Mutating a helical minibinder against a DUF393 protein

A tryptophan, lodged in a helical stretch rich in leucine, proline and phenylalanine, marks the binding site on the target, a DUF393 domain-containing protein from Luteolibacter. The binder has 74 residues in three helices. All structures and outcomes here are model predictions, not experimental findings.

Target sequence: MKTLRFYIHPECERCRRLSHFHRRFDWQHRIEHTTRTPATGELKPGQVVAQDIESGEYFQGHRAIQALCRTIPLYRIFLPLFWLKPVRDKLDLQLSGCVNGLCEV

Starting binder: GSGKTEDDAFEFVFTMLNILVKEYNKLKKKGDKKKLKKFKKYFKKALKDSKKINPSNEDSKKFVKISEKLLKKL

Modelled complex:
């Protein structure tokens, strides 16, 4: 049963590669990966959004990665990182959007 | 570039684990014993719980081995 819907931009190659790899650890097939536009609005390349399917709640920025880490069993070891503001801020910067598939800015 | 999809995945895992070690060491230098204890406790529990689901997969065995090596360093 899917519990998380994970939205990525269709033109973000890195996002697609990471999505395919994360599926290798999603043994219970809990994550629905999609390139559809979330109700929160259009994505820029490099941005991600997660939605809890049961509650309907949306997560953006670091919260989307946090939701991913809660859902993939082995990724739960990363959850303490989200307690730290410097980590949350860095993730939010990295997930602000990519131009031409590059996240240099 | 490299066409190593396994390397790409473990690159993500190593990147996240390296950040975890870096932040753990910062807390250690600050003497923040409460956060250190919470980090180690959660890491240990999360690793234990994840092994219950499917430890026989090759990718998960590599991930678990890397994570267990890290836990010994904490």
């Amino acid at each position: 049963m899917k519990t998380l819907r994970f939205y990525i931009h269709p033109e973000c190659e890195r996002c697609r590669r990471l999505s395919h790899f994360h599926r290798r650890f999603d043994w219970q097939h809990r994550i629905e990966h999609t390139t559809r536009t979330p109700a929160t609005g259009e994505l820029k390349p490099g941005q991600v959004v997660a939605q809890d399917i049961e509650s309907g709640e949306y997560f953006q920025g670091h919260r989307a990665i946090q939701a991913l880490c809660r859902t993939i069993p082995l990724y739960r070891i990363f959850l303490p990182l989200f307690w730290l503001k410097p980590v949350r801020d860095k993730l939010d910067l990295q997930l602000s959007g990519c131009v031409n598939g590059l996240c240099e800015v | 570039g490299s066409g190593k999809t396994e390397d790409d995945a473990f690159e993500f895992v190593f990147t996240m684990l390296n950040i975890l070690v870096k932040e753990y060491n910062k807390l250690k230098k600050k003497g923040d014993k409460k956060k250190l204890k919470k980090f180690k406790k959660y890491f240990k529990k999360a690793l234990k719980d994840s092994k219950k689901i499917n430890p026989s997969n090759e990718d998960s065995k590599k991930f678990v081995k890397i994570s267990e090596k890290l836990l010994k360093k904490l």

Each variant mutates the parent sequence, meaning the best binder so far, and is compared with it. Residues belong to the binder unless marked as the target's.

What do E6->A, F39->M, I53->M and S60->M do together? E6 forms a salt bridge with target R24, F39 meets target P80 and L84, I53 meets target W27, Q28 and P73, and S60 grazes target F25, W27 and L74.

Result: Computed binding goes up, making this the parent sequence. The salt bridge disappears, M39 contacts target P80 and W83, and M53 and M60 both reach target W27 and L74. Flexible methionines may fit these nonpolar surfaces well, though no mutation is tested alone.

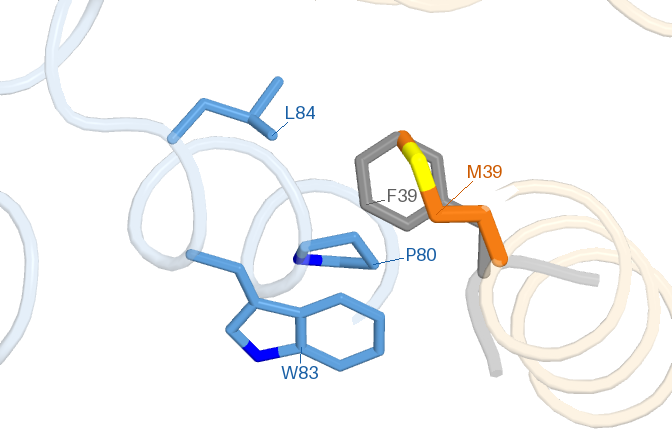
F39->M beside target P80, W83 and L84, with the old side chain gray, the new one orange and target residues blue. The close-ups each come from a single predicted structure, whose polar contacts are dashed; the text counts only contacts that most of the models share.

How does M60->R with F63->N fare? M60 rests on target W27 and L74, while F63 lies among target F25, L74, Y75, I77 and F78.

Result: This is a far poorer predicted binder, with no reliable placement on the target. Two polar side chains probably cannot replace the hydrophobic packing of helix 3.

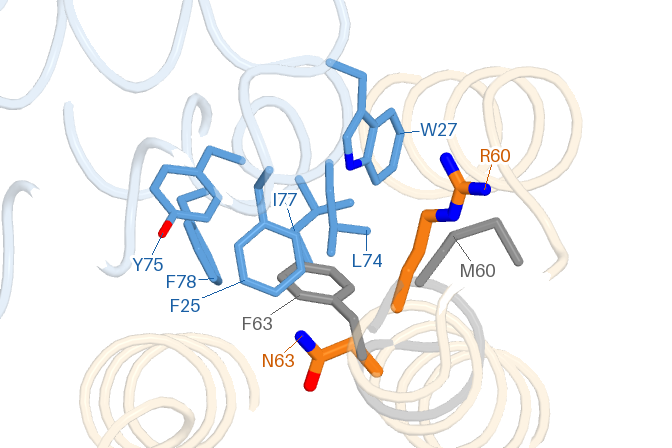
F63->N and M60->R near target F25, W27, L74 and F78.

What follows from V13->A and E23->D? In helix 1, V13 touches target F21, and E23 lies along target L84 and V87.

Result: The pair is predicted to diminish binding sharply, and the complex cannot be modelled with confidence. Both side chains get shorter, so lost reach is a plausible cause.

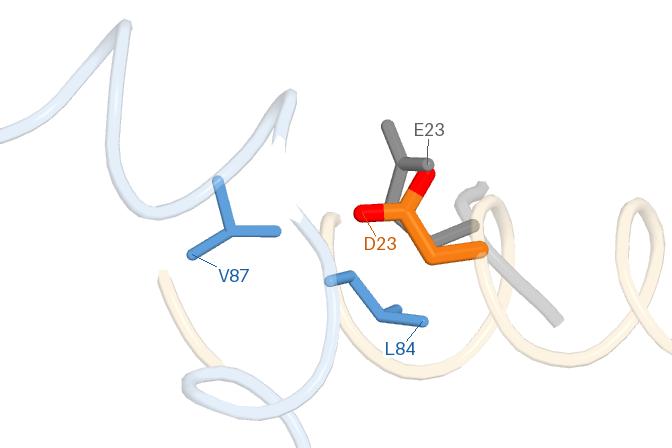
E23->D near target L84 and V87.

What about V13->N, L20->V, F43->L and A46->F? The original residues contact target F21, L81, P80 and I77, respectively.

Result: Computed binding drops steeply. N13 and V20 keep their partners, L43 only brushes target I77 and P80, and F46 spreads over target L74, R76 and I77. Positions 10 to 12 lose contacts, including a salt bridge from E11 to target R14. The bulky F46 may shift the binder, but the four effects cannot be separated.

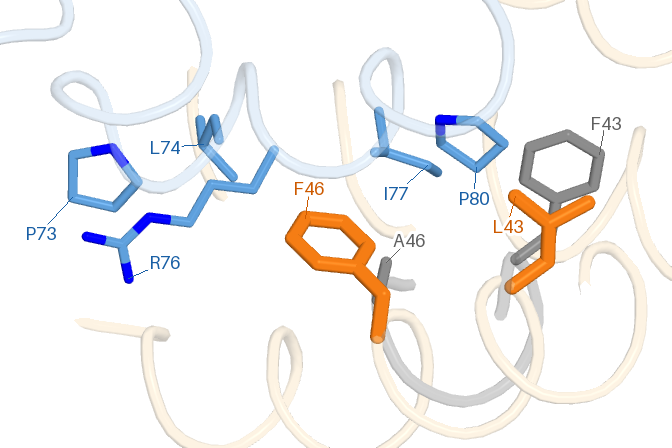
A46->F and F43->L near target L74, R76, I77 and P80.

How do A9->D and F10->W affect helix 1? Both old residues lean on target F21, and F10 also meets target F25.

Result: They are predicted to be advantageous and enter the parent sequence. Both keep those contacts, and D9 adds a salt bridge to target R17. Either the charge pairing or tryptophan's broader ring could be responsible.

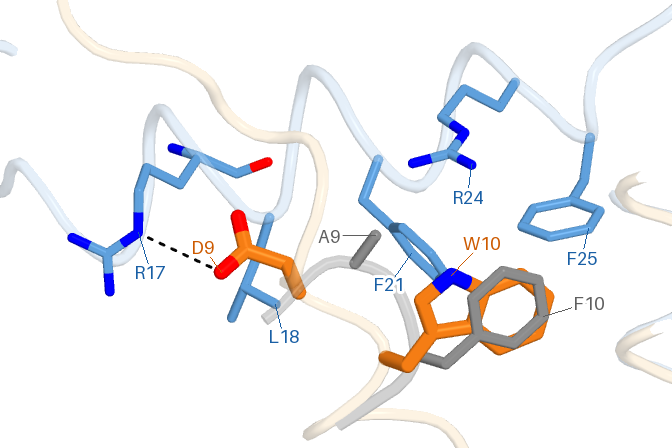
F10->W and A9->D near target R17, F21 and F25.

What happens with D9->L and L47->I? D9 contacts target R17 and F21, while L47 sits against target I77.

Result: The variant is predicted to be very damaging. L9 keeps target F21 but loses the salt bridge, I47 keeps target I77, and M16 and I19 slip off target L81 and V87. Isoleucine's branching near the backbone might disturb helix 2, though the contacts do not establish a cause.

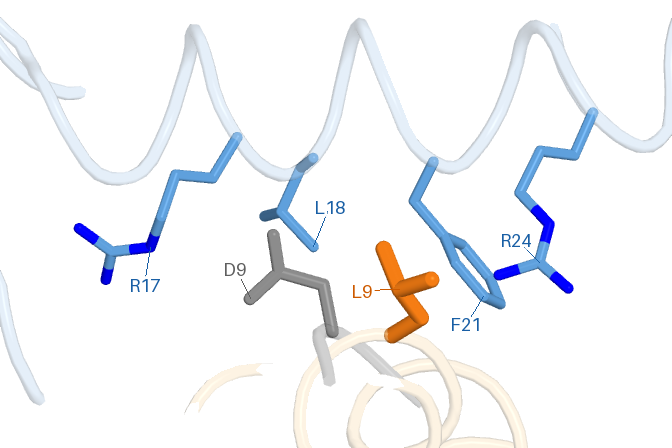
D9->L near target R17, F21 and R24.

What comes of S56->K and S67->Q? S56, in a loop, has no lasting target contact, and S67 in helix 3 just brushes target I77.

Result: This is a better predicted binder and becomes the parent sequence. K56 stays clear of the target, while Q67 presses on target I77 and hydrogen bonds to the backbone of target L74. Glutamine's longer reach is the likelier explanation, although it is not tested separately.

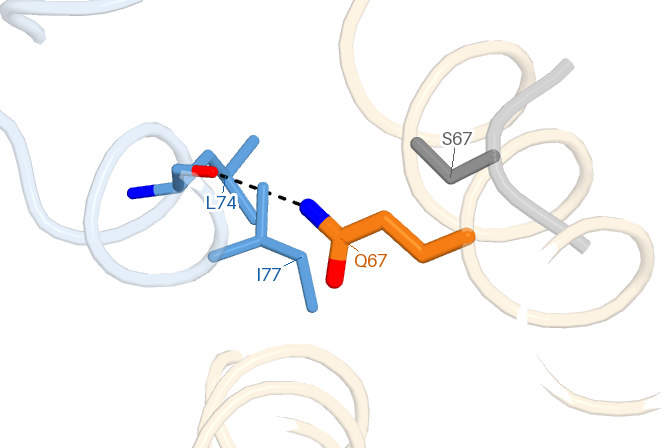
S67->Q beside target L74 and I77.

Do K4->F and L20->T make a difference? K4 lies off the interface in the opening loop, and L20 contacts target L81.

Result: Computed binding is essentially unchanged, so the parent sequence stays. F4 finds no steady partner, and T20 still meets target L81, perhaps through its methyl group.

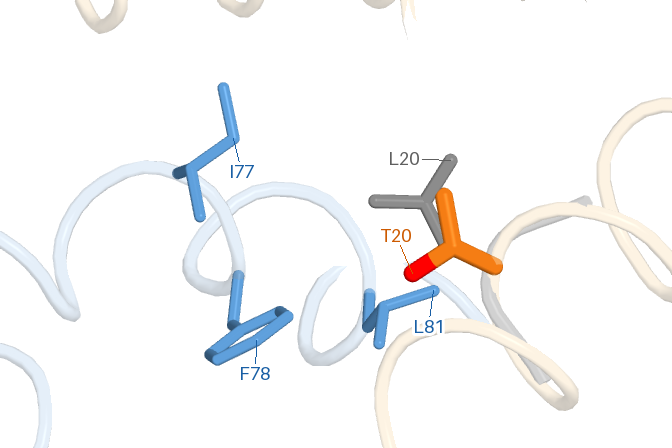
L20->T near target I77, F78 and L81.

What is the effect of T15->I, F43->Q, D49->S and F63->G? T15 and D49 have no steady partners, F43 covers target I77 and P80, and F63 contacts target F25, L74, Y75 and F78.

Result: Computed binding goes down. I15 and S49 make only glancing contacts, while Q43 keeps its partners and hydrogen bonds to the backbone of target I77. G63 merely grazes target L74, so the missing ring is a likely cost.

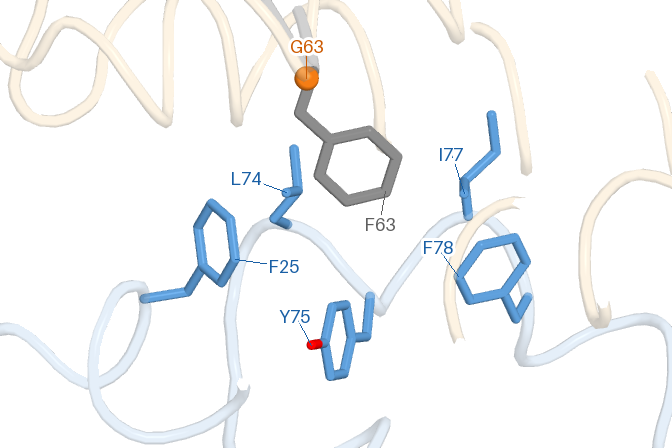
F63->G among target F25, L74, Y75, I77 and F78.

How does the opening loop respond to G3->I and K4->F? Neither original residue holds on to the target.

Result: Predicted binding stays about level, and neither mutation is kept. I3 and F4 form no lasting contacts, presumably leaving their hydrophobic surface unused.

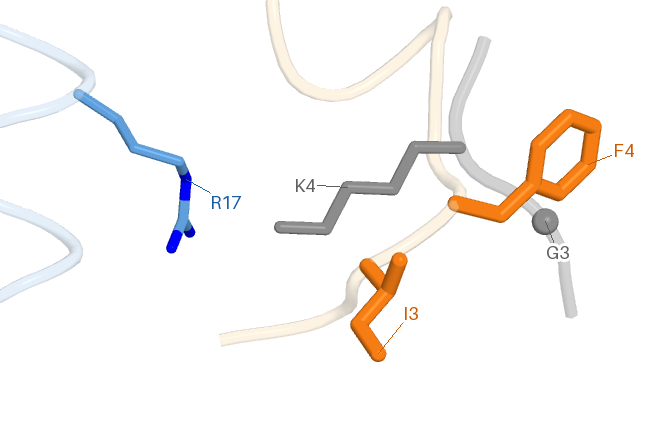
K4->F and G3->I, with target R17.

And K4->F paired with D7->K? Like K4, D7 in helix 1 lacks a steady target partner.

Result: The pair is predicted to be tolerated, without displacing the parent sequence. Neither new residue engages the target, which may be why reversing a charge matters so little.

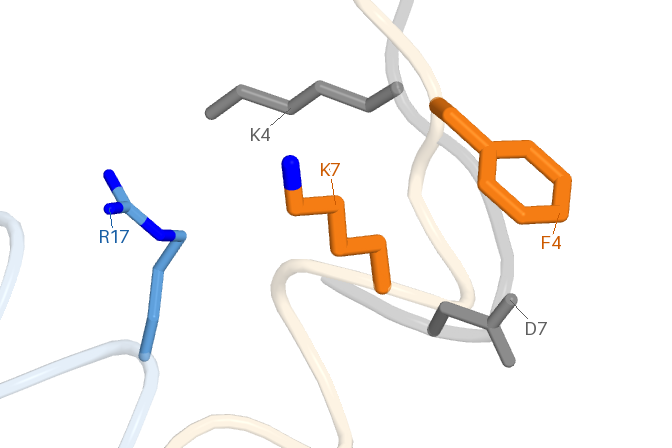
K4->F and D7->K, with target R17.

What about G3->I with D8->E? Both positions start without stable target contacts.

Result: Computed binding hardly moves, and the parent sequence stands. I3 remains free, and E8 skims target R17, apparently too lightly to help.

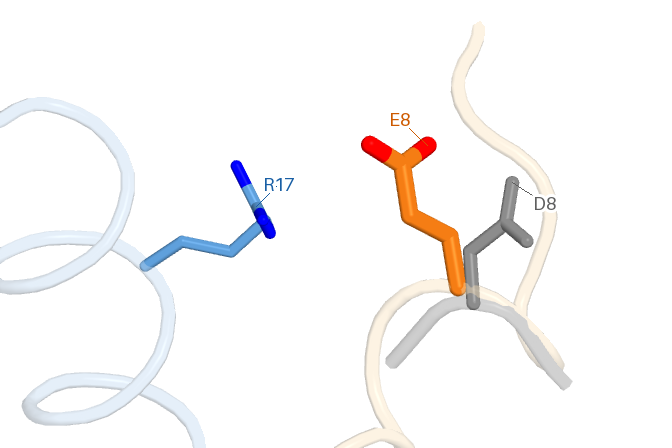
D8->E near target R17.

How do M39->L and A46->R play out in helix 2? M39 touches target P80 and W83, and A46 faces target I77.

Result: The variant is a poorer predicted binder. L39 keeps both partners and R46 adds target R76, but I19, L27 and K38 lose hold of target V87, L84 and W83. Placing one arginine against another may bring crowding or charge repulsion.

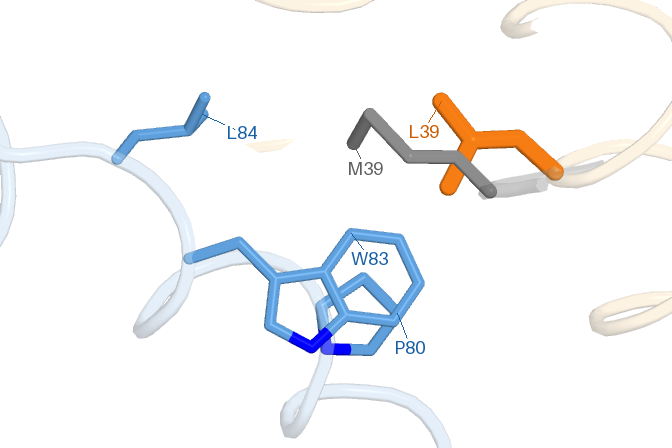
M39->L near target P80, W83 and L84.

What do E11->D and L27->F change? E11 forms a salt bridge with target R14, and L27 lies against target L84.

Result: Together they are predicted to diminish binding. The shorter D11 loses the bridge, F27 stays on target L84, and M39 leaves target P80. The lost charge pair or the added bulk could contribute.

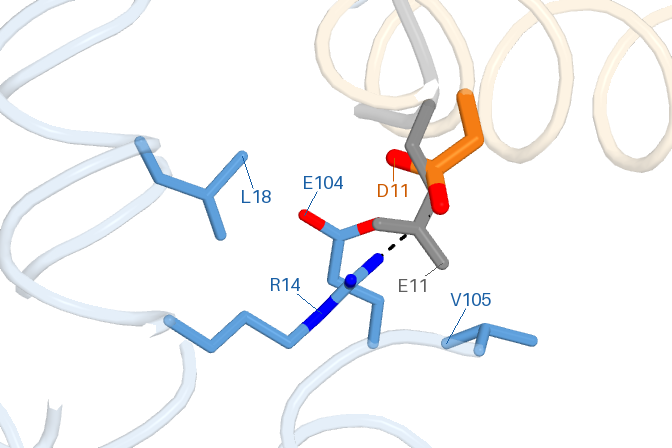
E11->D near target R14, L18, E104 and V105.

What happens under D9->P, W10->E, E11->D and Y42->E? In this parent sequence, D9 touches target F21 and pairs with target R24, W10 covers target F21 and F25, and E11 pairs with target R14. Y42 spans target L79, P80 and W83.

Result: All four together are predicted to be tolerated, though none is adopted. Positions 9 to 11 retain only faint contacts, while E42 keeps target P80 and W83. F12 and V13 pick up target F21 and F25, possibly compensating. Neither salt bridge seems essential, which casts suspicion on F27 in the previous variant.

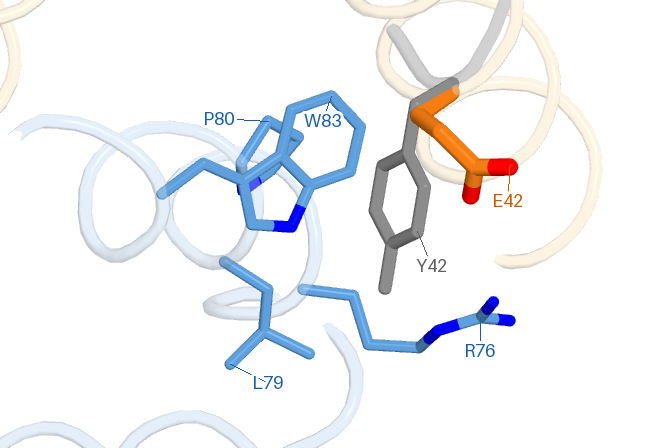
Y42->E near target R76, L79, P80 and W83.

How do L20->A and L27->T fare? The two leucines meet target L81 and L84, respectively.

Result: They are predicted to be damaging. A20 still touches target L81, but T27 loses target L84. Shrinking both side chains probably leaves too little cover on this hydrophobic stretch.

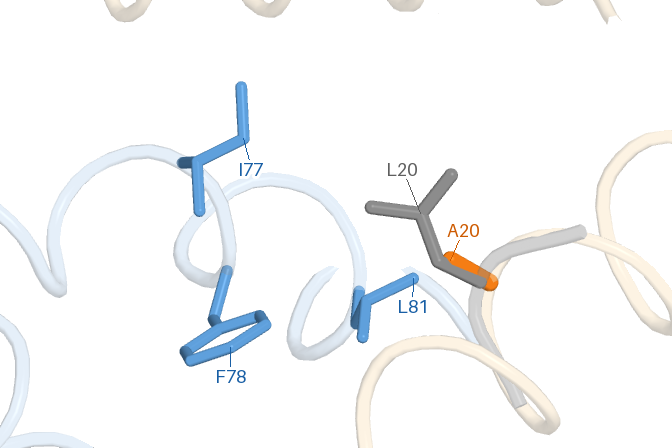
L20->A near target I77, F78 and L81.

What follows from D9->N and Y42->R? D9 contacts target F21 and R24, and Y42 lies across target L79, P80 and W83.

Result: Computed binding is much the same, leaving the parent sequence in place. N9 keeps target F21 without a salt bridge, and R42 keeps target P80 and W83. Position 42 accepts either charge, suggesting that it is partly exposed to solvent.

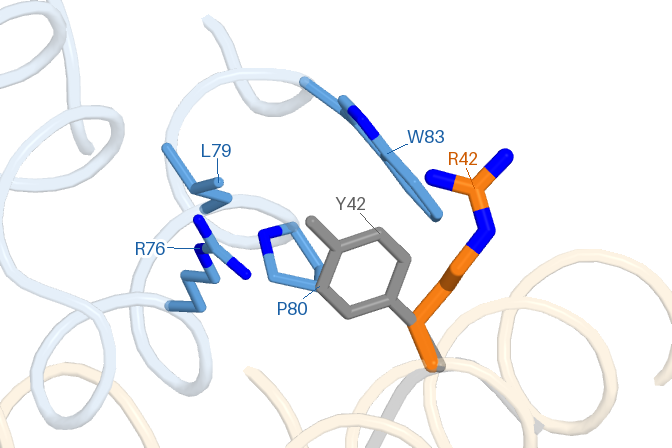
Y42->R near target R76, L79, P80 and W83.

What do M16->R and A46->G do? M16 nestles against target F78 and F82, and A46 against target I77.

Result: Computed binding falls a long way. R16 contacts target F78 and L81, while G46 loses target I77 and only skims target P73 and R76. Burying a charge among nonpolar residues is probably costly, and glycine may loosen helix 2.

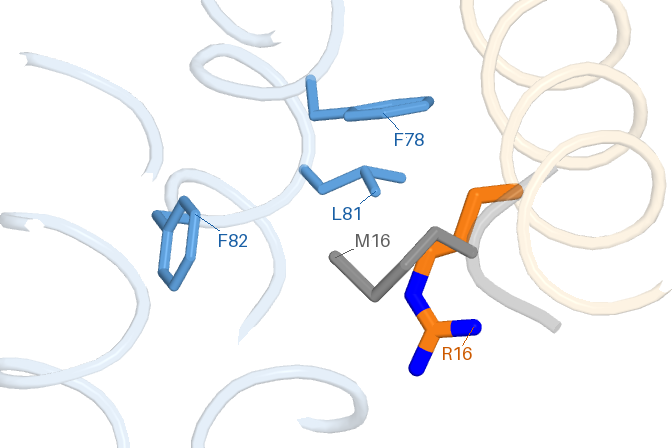
M16->R near target F78, L81 and F82.

The best design overall is the seventh variant, carrying E6->A, A9->D, F10->W, F39->M, I53->M, S56->K, S60->M and S67->Q. It is a far better predicted binder than the start, with a confidently modelled interface.

Final binder: GSGKTADDDWEFVFTMLNILVKEYNKLKKKGDKKKLKKMKKYFKKALKDSKKMNPKNEDMKKFVKIQEKLLKKL

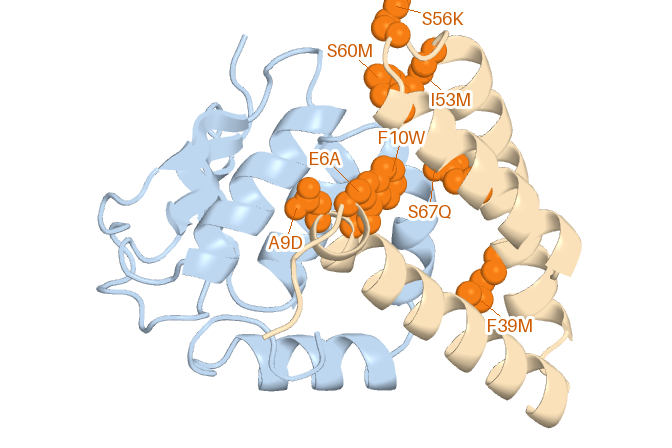
The final complex, with the target pale blue, the binder pale orange and side chains that differ from the start as orange spheres.

What does this target want from a binder? The predictions favor broad hydrophobic cover, with the caveat that every variant combines mutations. Helix 1 places nonpolar F12, M16 and L17 around target F78, V13 on target F21, and L20, the long stem of E23 and L27 along target L81, L84 and V87. Helix 2 favors M39 and F43 near target P80, a small alanine at 46 against target I77, and M53 by target P73 and L74. Helix 3 favors M60 and aromatic F63 over target F25 and L74, with Q67 reaching the target's backbone.

The predictions argue against polar residues at 16 and 60, removing the ring at 63, bulk or glycine at 46, and shortening 13 and 23, or 20 and 27, together. Position 42 and the salt bridges at 9 and 11 allow more latitude, while adding hydrophobic residues to the opening loop brings no predicted gain.